User: The target is a cupredoxin domain-containing protein from Actinomycetes.

Target sequence: MTITVHVGAVVTWTNADQDSHTVTSVPPASQLQSPALNTSGVYRHTFTAAGTYAYLCTIHPFMTGTVVVTR

Starting nanobody: EVQLQASGGGFVQPGGSLRLSCAASGADFDKYIVGWFRQAPGKEREFVSAIRVRRGVTHYYADSVKGRFTISRDNSKNTVYLQMNSLRAEDTATYYCAWWEILPGLPAIFYWGQGTQVTVSS

Folding the sequences together gives this model.
């Protein structure tokens, strides 16, 4: 899933699933480093630089996403 | 010291097959999720496949490789294999073996091997 936001945006991930998930940057990137989020768990990140930020769930690594940050 | 050695890359025509190997030394794969990522020039590194053996064996695949790639493990050799069939030009990339652990209350830490090149071209 890809979302697009402007620089300075705060993105919130909420786990709506019964399974635990993480929001983890695909290395070598490291901007997103959540712990495991249980149901209703929340992880927030403020994007301060434009770019494309790929992430995945380390528990379910086929679950991937991208945040595109524009000026 | 934990070391990952990836091998098996090469040049192949579209529709061909390759088998990648990832051998570990200094650690036991049973504790970790072990898998493969790939990165084509100018693109982000992306997940390909992984295997986890805790509480049985679980196999994970990216949608783009399901039905074409098979991940497997040889416990006696501490080695994970990726069988890649029906290869396409878009599979051209450097393939990296990686392992990681899910840590309670902490972000995951990844360990990477050296990459092995797969080139699919006519």
């Amino acid at each position: 899933m890809t979302i697009t936001v402007h620089v300075g945006a705060v993105v919130t991930w909420t786990n709506a699933d019964q399974d635990s998930h993480t929001v983890t940057s695909v290395p070598p990137a490291s901007q997103l480093q959540s712990p495991a989020l249980n149901t209703s768990g929340v992880y927030r990140h403020t994007f301060t630089a434009a770019g494309t930020y790929a992430y995945l769930c380390t528990i379910h690594p086929f679950m991937t996403g991208t945040v595109v940050v524009t000026r | 010291e934990v070391q990952l050695q990836a091998s098996g890359g090469g040049f192949v025509q579209p529709g061909g097959s390759l088998r990648l190997s990832c051998a570990a030394s200094g650690a036991d794969f049973d504790k970790y999720i072990v898998g493969w990522f790939r990165q084509a020039p100018g693109k982000e590194r992306e997940f390909v496949s992984a295997i986890r053996v805790r509480r049985g064996v679980t196999h994970y695949y990216a949608d783009s490789v399901k039905g074409r790639f098979t991940i497997s493990r040889d416990n006696s050799k501490n080695t994970v294999y990726l069988q890649m069939n029906s290869l396409r030009a878009e599979d051209t990339a450097t393939y990296y073996c990686a392992w990681w652990e899910i840590l309670p209350g902490l972000p995951a830490i990844f360990y990477w091997g050296q990459g092995t090149q797969v080139t699919v071209s006519s």

Reply: All structures and binding outcomes here are predictions, with no affinity measurements behind them.

User: Numbering each chain sequentially, what happens with the binder changes leucine 106 to glutamate and alanine 108 to proline?

Reply: The calculation has no real preference, so the parent sequence stays. In the binder's CDR3 loop, Glu106 only grazes target Pro35, as leucine does, and Pro108 takes over alanine's contact with target Thr58.

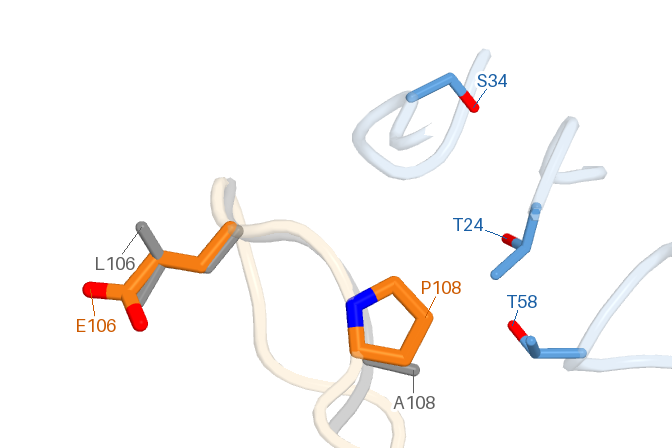
Leucine 106 to glutamate and alanine 108 to proline are shown with target Thr24, Ser34 and Thr58, with old side chains gray, new ones orange and target residues blue. Only one of the repeated predictions is pictured each time, with dashes for its possible hydrogen bonds; the description keeps to bonds found in a majority of the models.

User: What about glycine 105 to aspartate with leucine 106 to glycine?

Reply: The pair is computed to be neutral and is not kept. Both positions merely brush target Pro35 before and after, with Gly106 also skimming target Ser34, so there is probably little to lose.

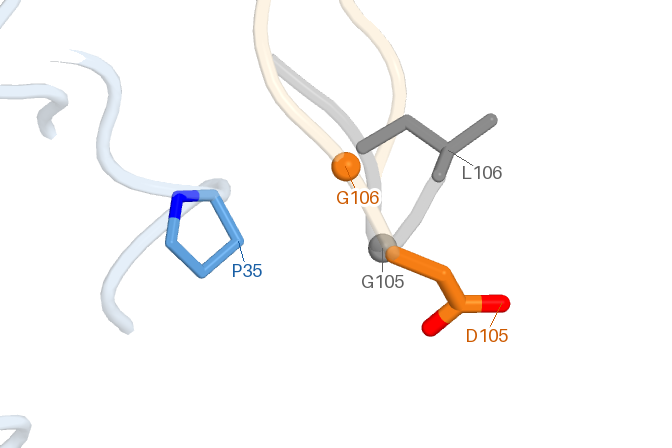
Glycine 105 to aspartate and leucine 106 to glycine are shown with target Pro35.

User: And glycine 105 to serine with leucine 106 to glycine?

Reply: This is neither favored nor disfavored, and the parent sequence stands. The original residues only graze target Pro35, and the variant's placement is too uncertain to describe new contacts.

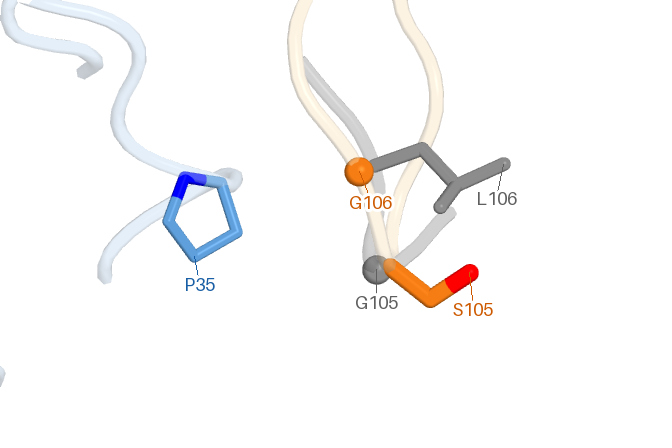
Glycine 105 to serine and leucine 106 to glycine appear with target Pro35.

User: How does alanine 108 to proline fare with isoleucine 109 to threonine?

Reply: It comes out about level and is set aside. In the parent sequence, Ala108 rests against target Thr58 and Ile109 has no consistent partner. The variant gives no reliable structure to compare.

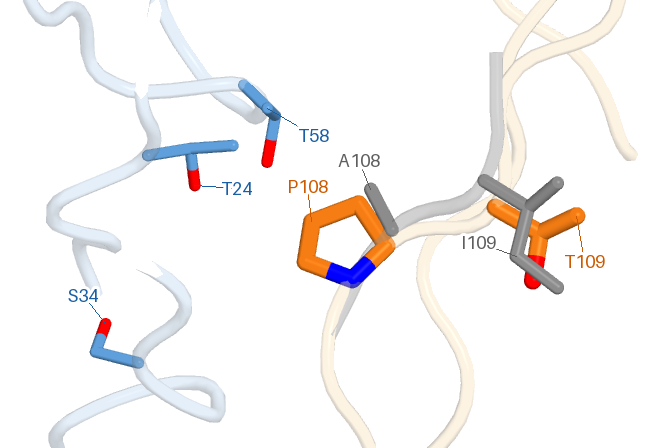
Alanine 108 to proline and isoleucine 109 to threonine appear with target Thr24, Ser34 and Thr58.

User: What about proline 104 to serine and leucine 106 to proline?

Reply: The calculation favors this pair, which becomes the parent sequence. Position 104 has no stable contact either way, but Pro106 settles against target Gln33 and Pro35, where leucine only brushed Pro35.

Nearby, the backbones of binder Ile102 and Ala108 gain hydrogen bonds to target Thr58 and Gln33 respectively, and binder Leu103 meets target Ile59. Ile102 and Ala108 give up their packing against Thr58, and binder Arg45 leaves target Val26. Proline restricts the backbone, so moving it may reshape the loop, though this round cannot separate the two changes.

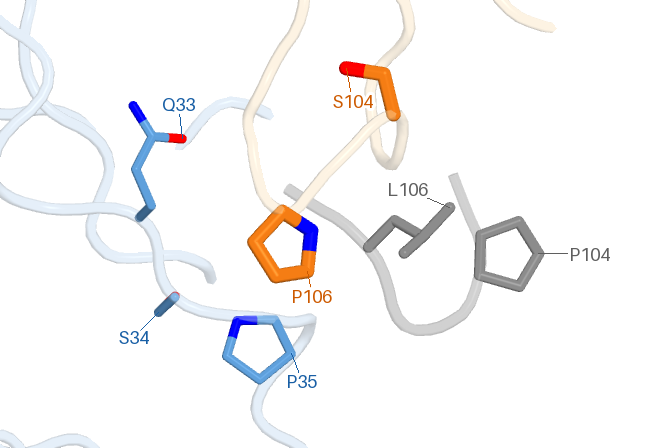
Proline 104 to serine and leucine 106 to proline are shown with target Gln33, Ser34 and Pro35.

User: Next, isoleucine 102 to valine with phenylalanine 110 to leucine?

Reply: That is strongly disfavored by the calculation and dropped. In the parent sequence's CDR3, Ile102 lies against target Ile59, and Phe110 covers target Pro27 and Thr58. Smaller side chains may fill these sites poorly, but the variant has no dependable model to show it.

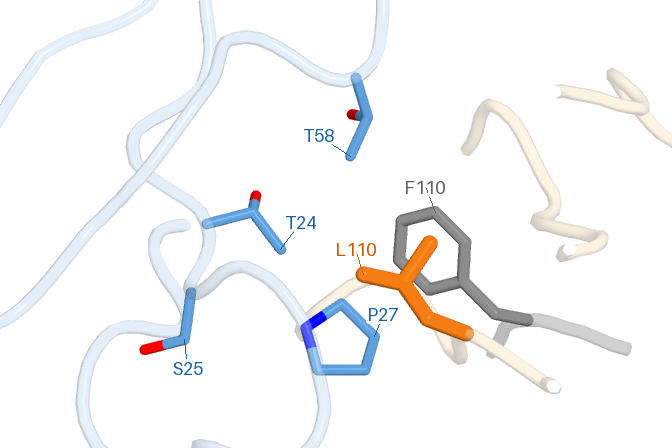
Phenylalanine 110 to leucine is shown with target Thr24, Ser25, Pro27 and Thr58.

User: And isoleucine 102 to leucine with phenylalanine 110 to aspartate?

Reply: These are computed to be unfavorable, so neither is kept. Leu102 still touches target Ile59 but loses the backbone hydrogen bond to target Thr58. Asp110 holds neither of phenylalanine's contacts, plausibly because a short, charged side chain suits the nonpolar ring of target Pro27 poorly. Binder residues 106 to 108 also let go of target Gln33, and new contacts from binder Arg45, Pro107 and Ile109 apparently fail to compensate.

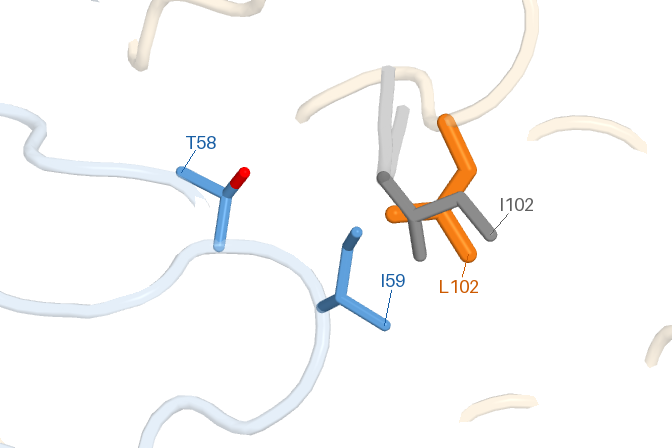
Isoleucine 102 to leucine is shown with target Thr58 and Ile59.

User: What do arginine 52 to glycine and isoleucine 102 to methionine do?

Reply: They leave the prediction essentially unchanged and are not adopted. In CDR2, Gly52 loses only arginine's faint touch on target Ile59. Met102, flexible and hydrophobic, preserves both the packing against Ile59 and the backbone hydrogen bond to target Thr58.

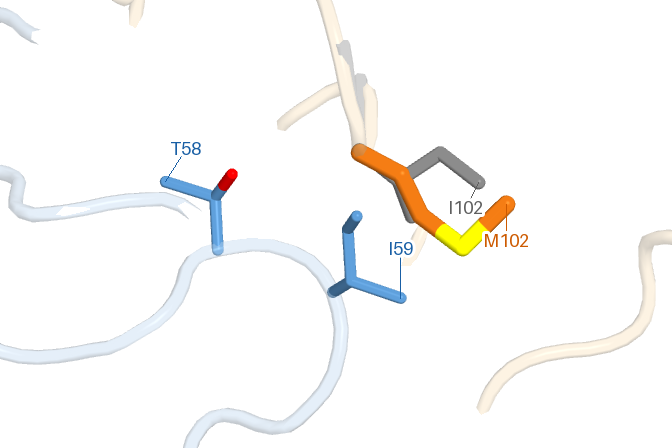
Isoleucine 102 to methionine appears with target Thr58 and Ile59.

User: How about isoleucine 33 to tyrosine?

Reply: It is computed to be neutral, and the parent sequence remains. In CDR1, isoleucine only skims target Thr58, Ile59 and Pro61, whereas tyrosine lies against Ile59 and Pro61 and hydrogen-bonds to the Ile59 backbone. The contacts do not explain why this brings no gain.

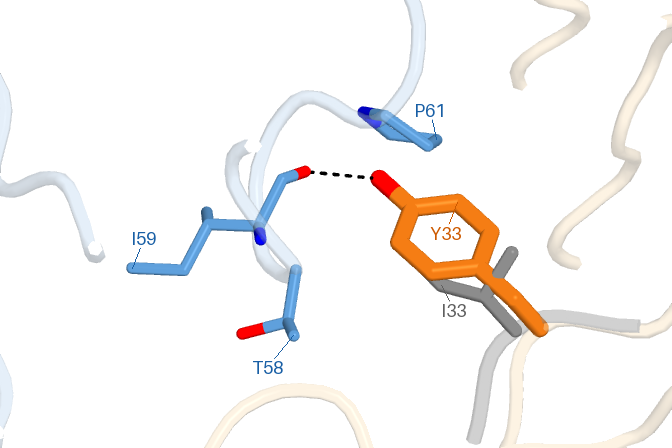
Isoleucine 33 to tyrosine is shown with target Thr58, Ile59 and Pro61.

User: And leucine 103 to threonine?

Reply: The calculation is indifferent, so leucine stays. Leu103 sits against target Ala36 and Ile59, while the smaller threonine just reaches Ile59, and binder Arg45 regains target Val26. Close packing at 103 seems dispensable here.

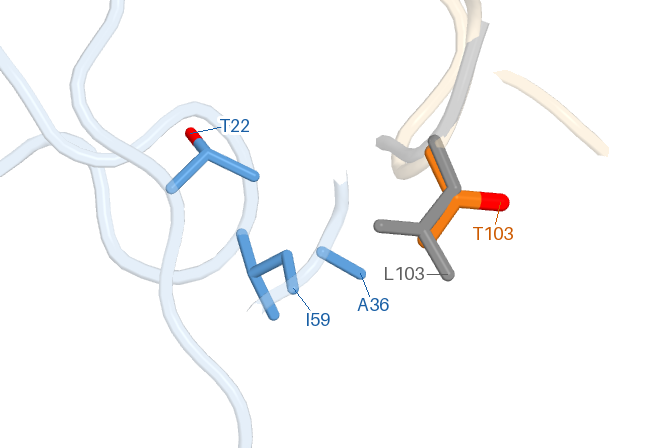
Leucine 103 to threonine is shown with target Thr22, Ala36 and Ile59.

User: What about isoleucine 33 to lysine with phenylalanine 110 to histidine?

Reply: The pair is computed to be highly unfavorable and is discarded. Lysine brings charge to a position near target Ile59 and Pro61, and histidine replaces the ring on target Pro27 and Thr58 with a smaller, more polar one. Either could hurt, but no trustworthy structure emerges.

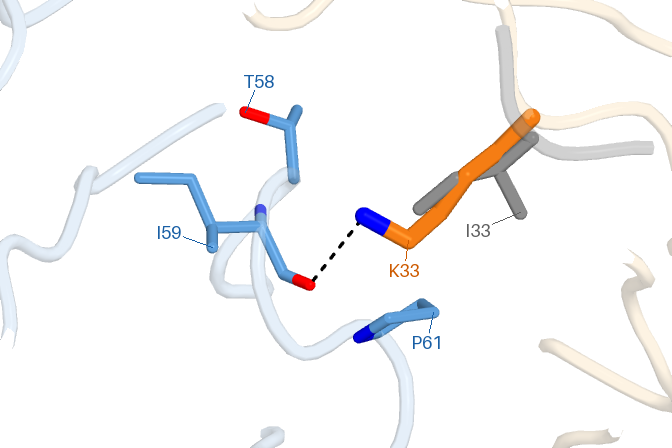
Isoleucine 33 to lysine appears with target Thr58, Ile59 and Pro61.

User: And isoleucine 102 to threonine with proline 107 to glutamine?

Reply: The calculation disfavors them, and the parent sequence holds. Threonine offers less hydrophobic surface for target Ile59, and glutamine removes a rigid proline resting on target Gln33. These are only possible causes, since the variant cannot be placed with confidence.

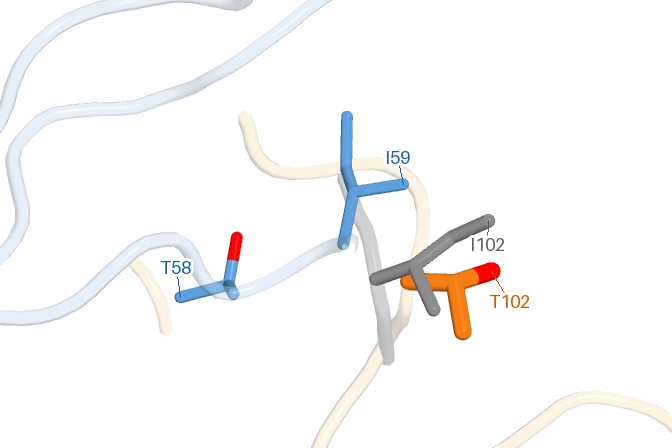
Isoleucine 102 to threonine is shown with target Thr58 and Ile59.

User: What happens with isoleucine 33 to proline and leucine 103 to isoleucine?

Reply: The computed result is about even, so neither carries forward. Pro33 loses isoleucine's already marginal contacts, while Ile103 covers target Ala36 and Ile59 as leucine does. Binder framework residues Glu44 and Arg45 pick up target Ala54 and Val26 respectively.

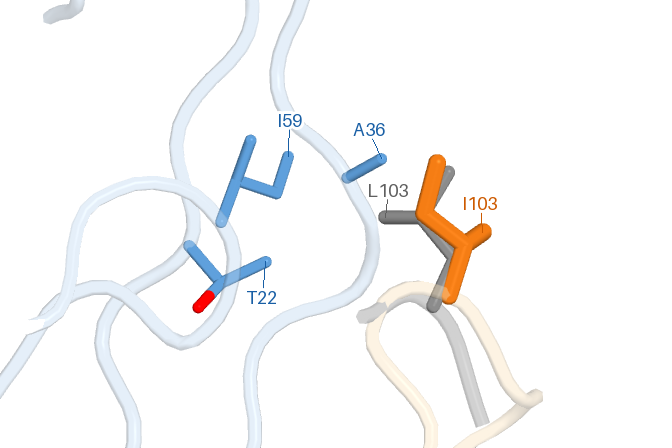
Leucine 103 to isoleucine is shown with target Thr22, Ala36 and Ile59.

User: How does phenylalanine 110 to tryptophan fare?

Reply: It is favored by the calculation and joins the parent sequence. Tryptophan keeps the contact with target Pro27 and trades target Thr58 for Leu56. Binder Arg45 also regains target Val26, and binder Pro106 adds target Ser34. The larger ring probably spans this hydrophobic patch better, which fits the poor showing of the pairs containing leucine, aspartate or histidine here.

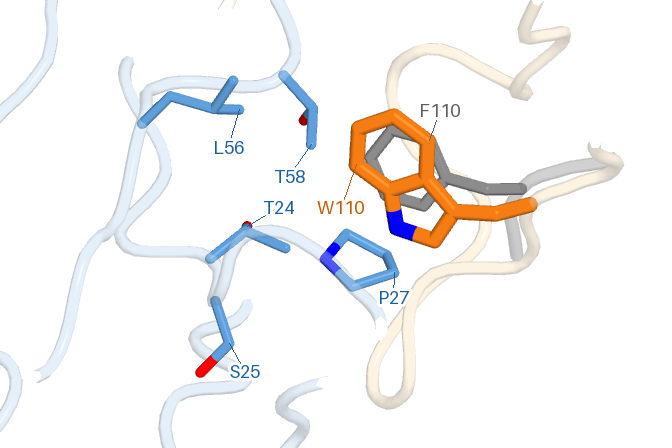
Phenylalanine 110 to tryptophan is shown with target Thr24, Ser25, Pro27, Leu56 and Thr58.

User: What about isoleucine 33 to tyrosine together with serine 104 to proline?

Reply: This combination is computed to be favorable and becomes the parent sequence. Tyr33 replaces isoleucine's glancing contacts with packing against target Ile59 and a hydrogen bond to its backbone. Pro104, the starting residue restored, now meets target Thr22, where serine had no regular partner. Tyrosine alone was neutral before Trp110 arrived, so the gain could come from the proline, the pairing or the altered background.

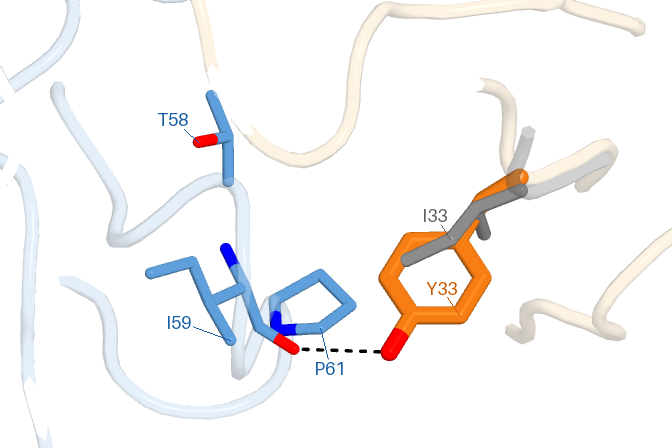
Isoleucine 33 to tyrosine appears with target Thr58, Ile59 and Pro61.

User: And valine 53 to serine with alanine 108 to glutamine?

Reply: The calculation heavily disfavors the pair, and it is dropped. Position 53, in CDR2, makes no lasting contact either way. Gln108 loses alanine's backbone hydrogen bond to target Gln33 and only grazes target Thr24, Gln33 and Thr58.

Binder Ile102 loses its hydrogen bond to Thr58, and binder Leu103 and Pro104 leave target Ile59 and Thr22. The loop gains other contacts, including a backbone hydrogen bond from Pro104 to target Ala36, but these evidently do not compensate.

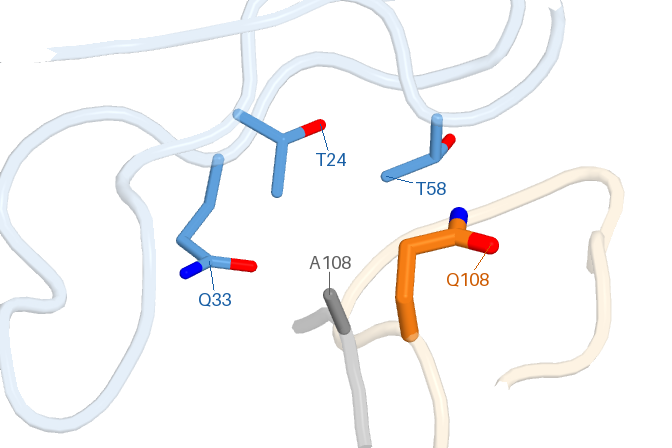
Alanine 108 to glutamine is shown with target Thr24, Gln33 and Thr58.

User: What does alanine 108 to glutamine do alone?

Reply: It is computed to be very unfavorable and is not kept, so this change is enough to account for the previous round. Gln108 retains the backbone hydrogen bond to target Gln33 and presses against target Thr24 and Thr58. However, binder Ile102 again loses its bond to Thr58, Leu103 leaves target Ile59, and Pro107 leaves Gln33. The longer side chain likely displaces the loop, whereas compact proline was tolerated in the earlier pairs.

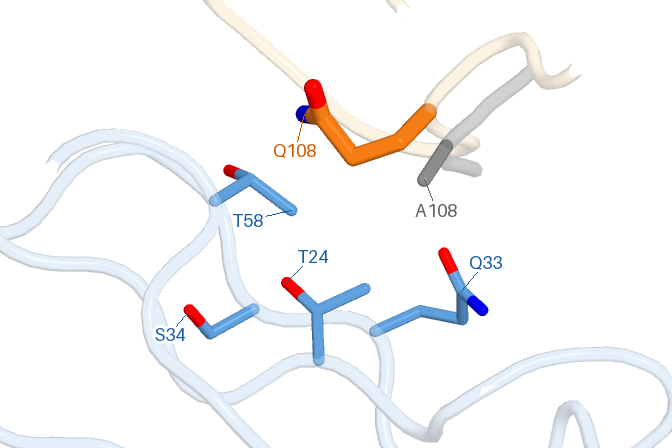
Alanine 108 to glutamine appears with target Thr24, Gln33, Ser34 and Thr58.

User: Which design is best overall?

Reply: It carries isoleucine 33 to tyrosine, leucine 106 to proline and phenylalanine 110 to tryptophan. The calculation strongly favors it over the start and models its interface with confidence.

Final sequence: EVQLQASGGGFVQPGGSLRLSCAASGADFDKYYVGWFRQAPGKEREFVSAIRVRRGVTHYYADSVKGRFTISRDNSKNTVYLQMNSLRAEDTATYYCAWWEILPGPPAIWYWGQGTQVTVSS

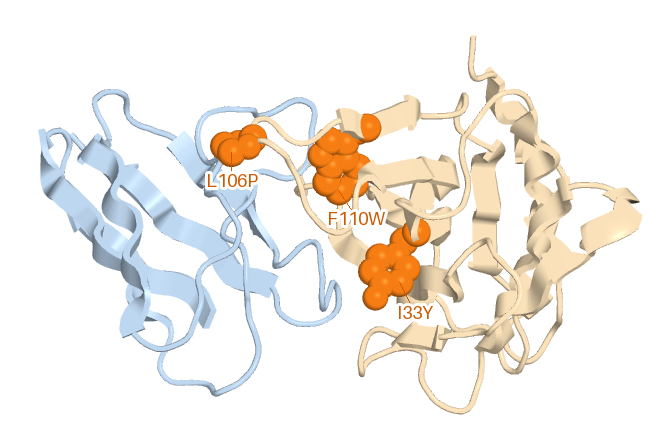
The final complex is shown with the target pale blue, the binder pale orange and side chains that differ from the start as orange spheres.

User: So what does this target want from a binder?

Reply: The predictions favor a large aromatic at binder position 110, best tryptophan, over target Pro27 and Leu56. They favor a compact Ala108 and Pro106 beside target Gln33 to Pro35, and Tyr33 with Pro104 as a pair, reaching target Ile59 and Thr22. At 102, isoleucine or methionine covers Ile59 while the backbone bonds to target Thr58. Position 103 is more forgiving.

Several untested binder residues also carry the modelled interface: Trp100 on target Thr58 and Pro61, Phe47 and Tyr60 on Pro61 and Phe62, Phe37 on Val26 and Leu56, and Trp112 on Pro27.

The clearest thing to avoid is glutamine at 108. Smaller or polar residues at 102 and 110, lysine at 33 and glutamine at 107 are also suspect, though each appears only in paired changes.